Biochemist: The target is a bacterial cupin domain-containing protein.

Target sequence: MRFVHHPAATVTGPLQPKGQRPGADSGDPQISSVAFDAPDDVRVGVWQCEPGGWPVRNRPDTETCYILSGRATITDAATGDRYEVVAGDVIVQPKGWSGRWDVTETVRKVYSIGVPAADG

Starting binder sequence: DRQREIRRAINRAFKIVIRSGDPRPSPEVREAARQAFREVGVDDLDELRDELDPDEYEVVAYLERVLQ

Structural biologist: The structures and binding outcomes here all come from computed models of the complex, not from measurements.

Biochemist: What happens with L52F, P54N and E58R in the binder?

Structural biologist: The candidate ranks worse. In helix 4, E58 forms a salt bridge with target R21. Arginine there reaches target E63 but brings positive charge near target R21 and R59, a likely cost. N54 trades proline's packing against target R43 and Y111 for hydrogen bonds, and F52 loses a marginal loop contact.

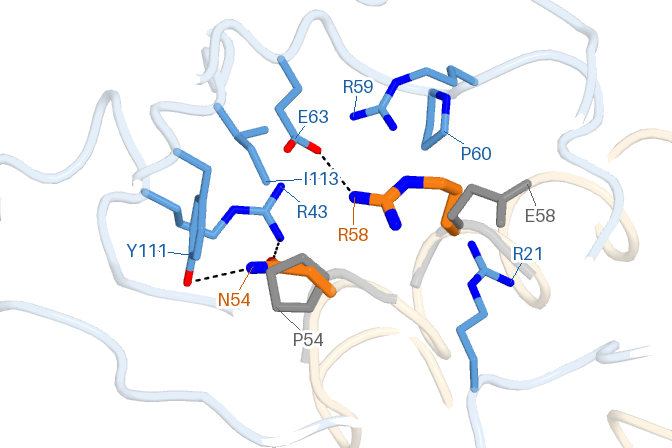
E58R and P54N near target R21, R43, R59 and Y111, with old side chains gray, new ones orange and target residues blue. Throughout, dashed lines are the polar contacts of just the one model drawn; the text goes by what most predictions agree on, which may be fewer bonds.

Biochemist: And F14L with D55G?

Structural biologist: These are predicted to be harmless, but bring no gain, so the parent sequence stays. L14 largely gives up the ring's contacts with target G23 and P55. G55 loses a salt bridge to target R21 and a hydrogen bond to target W47, though its backbone bonds to R21. New contacts, including binder N11 with target Q20, may compensate.

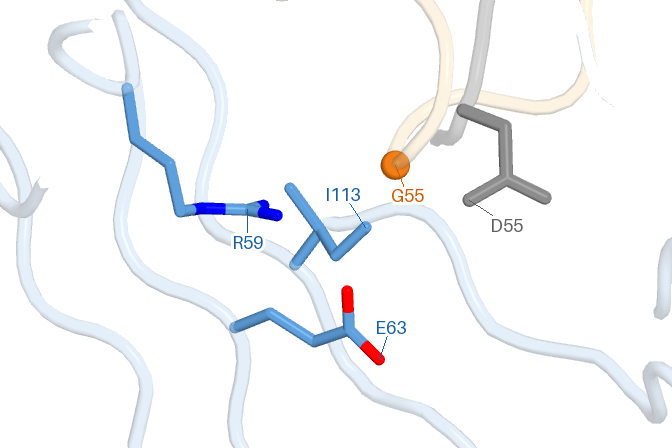
D55G, with the old binder laid onto the new pose, near target R59, E63 and I113.

Biochemist: How about R7H and L52I?

Structural biologist: The pair is predicted to weaken binding greatly. In helix 1, R7 hydrogen-bonds to the backbone of target K18 and Q20, while L52 only grazes target R43. The candidate cannot be placed reliably, so I can't assign the loss to either mutation.

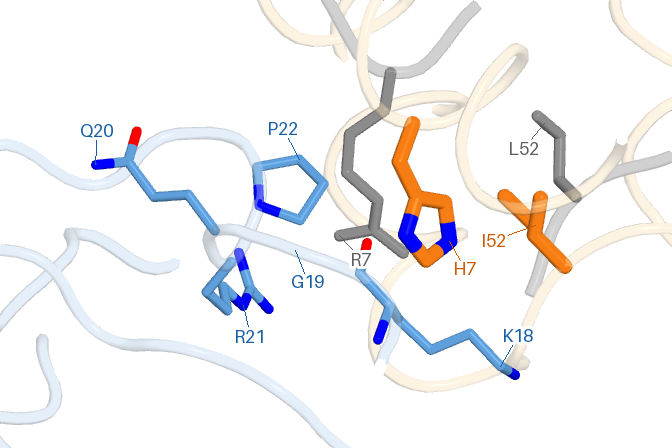
R7H and L52I with target K18, Q20 and P22.

Biochemist: What does R7Q do alongside E58D?

Structural biologist: That ranks far worse, and its position on the target is uncertain. Both side chains get shorter. Glutamine may not reproduce R7's backbone bonds, and aspartate, although still acidic, may fall short of target R21.

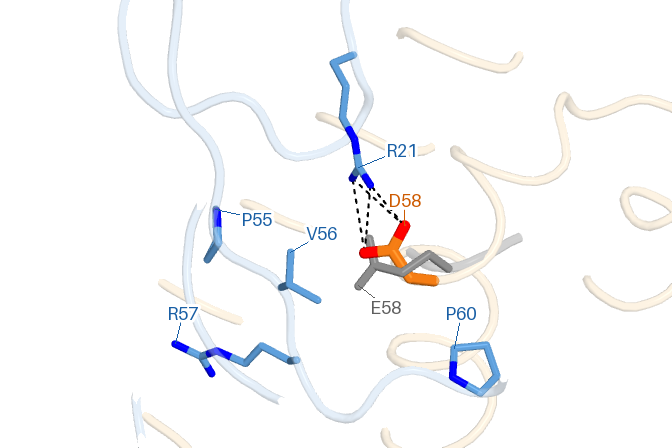
E58D near target R21, V56, R57 and P60.

Biochemist: Suppose R7Q comes with D53I and Y62L.

Structural biologist: A much weaker binder is expected, again without a dependable binding arrangement. Besides changing R7, this removes an acid near target K18 and R43 and the aromatic ring resting against target R57. Suspicion falls on R7Q, but it is never seen alone.

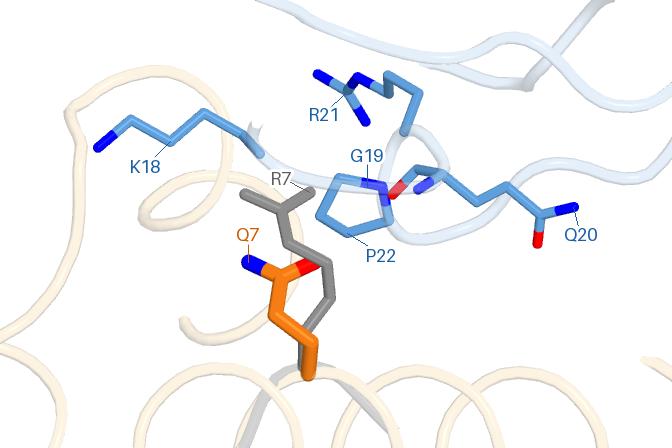
R7Q, with the variant laid onto the earlier design's pose, near target K18, Q20 and P22.

Biochemist: What about G21P, D55E and Y57R?

Structural biologist: They are predicted to be harmful. The longer E55 lies against target P22 and I31, losing aspartate's bonds to target R21 and W47. Binder Y57 gives up its contact with target P60 and becomes a positive charge near target R43, probably a repulsive pairing. Binder position 21 stays off the interface.

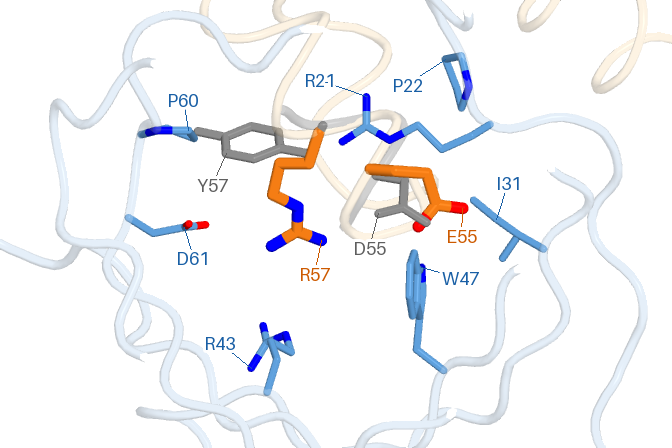
D55E and Y57R near target R21, R43, W47 and P60.

Biochemist: How do N11D, I18E and V60A fare?

Structural biologist: They are predicted to strengthen binding, and all three enter the parent sequence. Binder I18 merely rests against target R57, whereas glutamate forms a salt bridge with it. D11 keeps the hydrogen bond to the backbone of target G23, and position 60 has no lasting contact before or after. Binder F14 also gains contact with target R57, and binder E58 bridges to target R59 while losing its contacts with target R57 and P60. Added acid plausibly suits this arginine-rich surface, though no mutation is isolated.

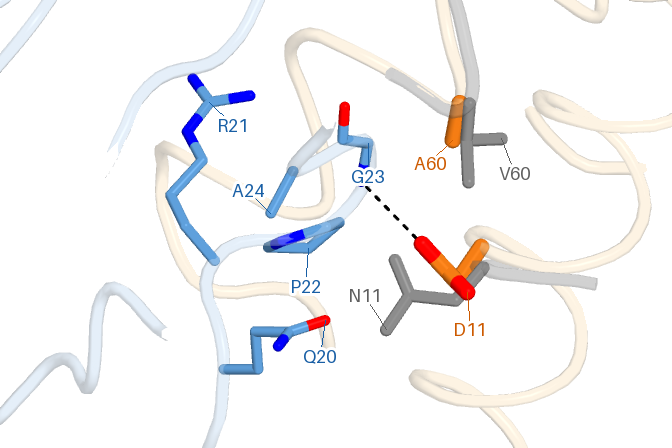
N11D and V60A, with target Q20 through A24.

Biochemist: From there, what about R7E, D11E and D55L?

Structural biologist: The ranking is far worse, and the models settle on no trustworthy complex. Glutamate cannot donate R7's hydrogen bond to the backbone of target K18, and leucine cannot make D55's polar bonds to target R21 and W47. Lengthening D11 might also disturb its bond to target G23.

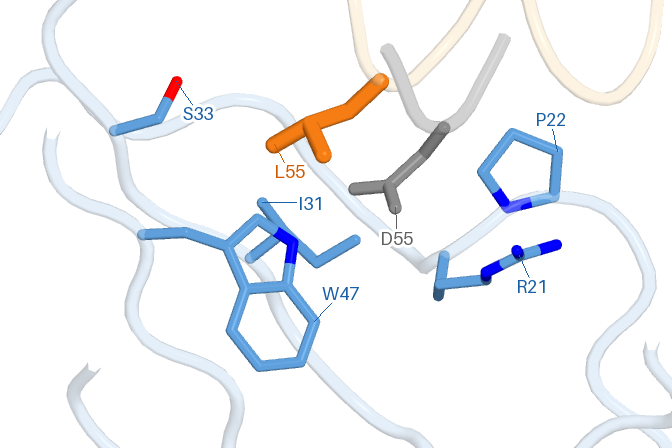
D55L near target R21, P22 and W47.

Biochemist: And P54Y with D55I?

Structural biologist: Predicted binding is much weaker. Tyrosine keeps proline's contacts with target Y111 and I113 and adds hydrogen bonds to target E63 and K109, but leaves target R43. I55 touches target W47 without the hydrogen bond, and the bridge to target R21 is gone. The extra bulk may shift helix 4, since binder Y57 and E58 also lose contacts.

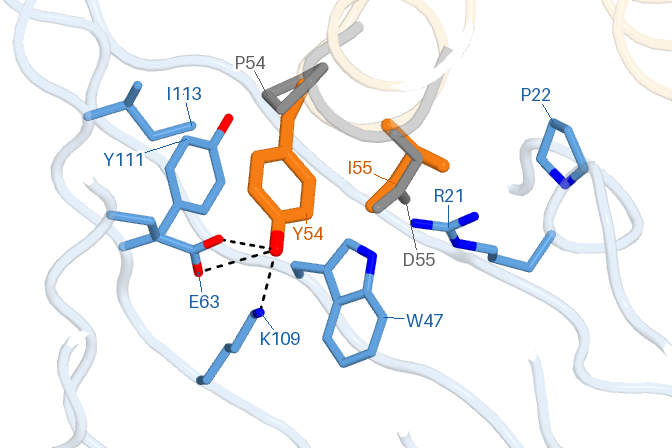
P54Y and D55I near target R21, W47, E63, K109 and Y111.

Biochemist: What comes of R7H with R65P?

Structural biologist: This is expected to be a stronger binder, and it becomes the parent sequence. Where R7 engages target K18, histidine hydrogen-bonds to the backbone of target Q20 and lies against target P22. P65 gives up arginine's contacts with target N58. Shedding two positive charges may help against a basic surface, even though proline usually disrupts helices. R7H also appears in the much poorer candidate with L52I, so its effect seems to depend on the other mutations present.

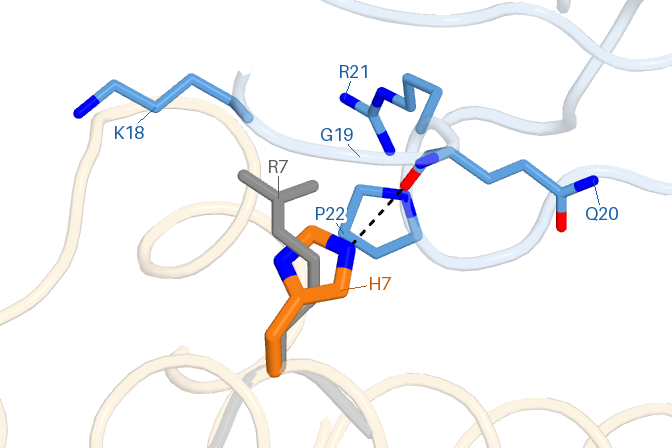
R7H beside target K18, Q20 and P22.

Biochemist: What about Q3R and E39A?

Structural biologist: Together they rank worse. Neither position, in helices 1 and 2, has a lasting contact with the target before or after, so the contacts don't explain it.

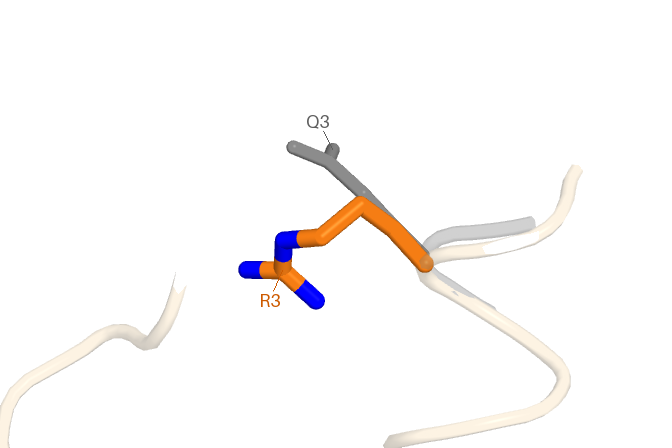
Q3R, with no target residue close enough to be drawn.

Biochemist: How does the binder take L52Y and D55Q?

Structural biologist: They are predicted to be very harmful. The backbone hydrogen bond from binder position 52 to target R43 disappears. Neutral Q55 reaches target K109 and Y111 but loses the salt bridge to target R21 and the hydrogen bond to target W47. Since a candidate with glycine here holds its rank, a poorly fitting larger side chain may matter more than lost charge alone.

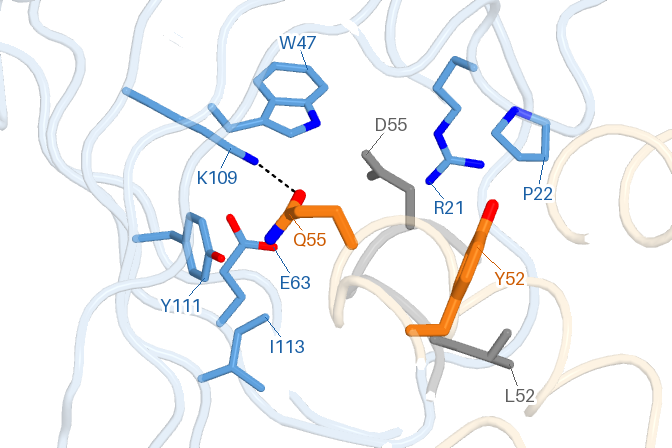
D55Q and L52Y with target R21, W47, K109 and Y111.

Biochemist: And E5R, E39A and D46L?

Structural biologist: The ranking is about the same, so the parent sequence stays. All three positions remain off the interface. Three acids go and an arginine arrives without a predicted penalty, which suggests that the placement of charge matters more than its total.

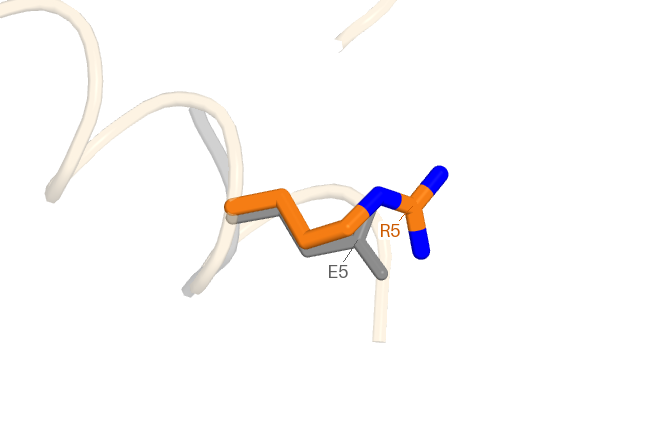
E5R, with no target residue near enough to be shown.

Biochemist: What do D11F, D53S and P54V do?

Structural biologist: They are predicted to weaken binding substantially. F11 lies against target P22 but loses the hydrogen bond to target G23, and nearby binder F14 and K15 lose contacts too. S53 removes an acid near target K18. Valine touches the same target residues as proline, R43, Y111 and I113, though it may start helix 4 less well.

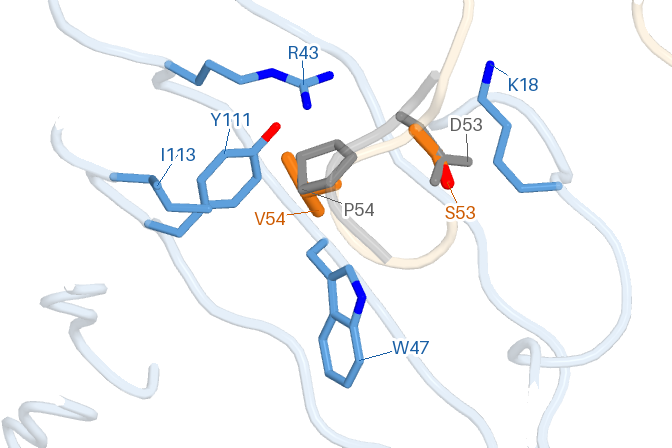
P54V and D53S near target K18, R43, Y111 and I113.

Biochemist: How about K15M, R49K and V59L?

Structural biologist: The candidate ranks far worse. Binder K15 lies along target G23 and hydrogen-bonds to the backbone of target A24, and methionine keeps neither contact. K49 loses a faint touch on target P116, while L59 sits more firmly against target P22. Losing the hold on the target loop is a plausible cause, though the larger leucine could also contribute.

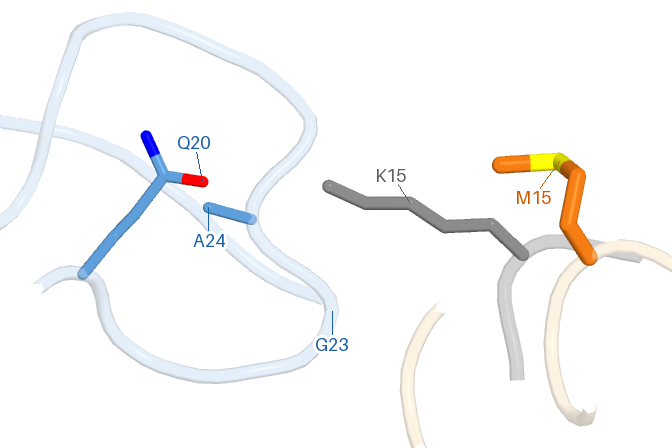
K15M near target Q20, G23 and A24.

Biochemist: What happens with E56M, Y57F and E58S?

Structural biologist: A far weaker binder is expected. S58 touches target P60 but loses the salt bridges to target R21 and R59. F57 leaves target P60 and only brushes target R43. M56 gains contact with target P22, while binder H7 loses it. Nonpolar contact apparently does not make up for the lost charge pairing.

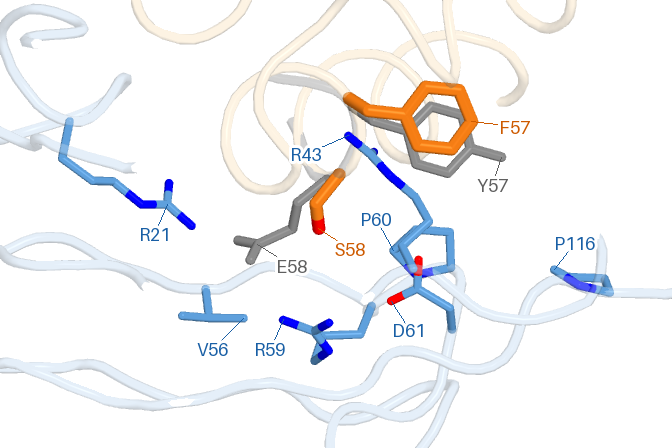
E58S and Y57F near target R21, R43, R59 and P60.

Biochemist: Which design comes out best overall?

Structural biologist: The one carrying R7H, N11D, I18E, V60A and R65P. It ranks far better than the start, and its interface is predicted with confidence.

Final sequence: DRQREIHRAIDRAFKIVERSGDPRPSPEVREAARQAFREVGVDDLDELRDELDPDEYEVAAYLEPVLQ

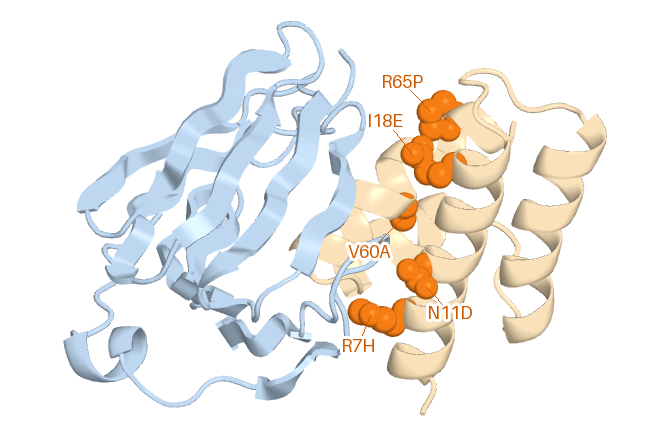
The whole final complex, with the target pale blue, the binder pale orange and side chains that differ from the start as orange spheres.

Biochemist: So what does this target want from a binder?

Structural biologist: The predictions favor acids placed against its arginines: binder E18 at target R57, D55 at target R21 and W47, and E58 between target R21 and R59. They also favor polar side chains in helix 1 that hydrogen-bond to the target's backbone, with H7 at Q20, D11 at G23 and K15 at A24.

Rings supply much of the packing. Binder F14 and Y62 lie against target R57, Y57 joins the small A61 at target P60, and the compact P54 fits against target R43, Y111 and I113. Binder L52 adds a backbone bond to target R43.

The models disfavor arginine at binder positions 57 and 58, larger residues at 54 and 55, shorter ones at 58, and hydrophobic replacements at 11 and 15. Because every candidate combines mutations, these preferences remain inferences about the individual positions.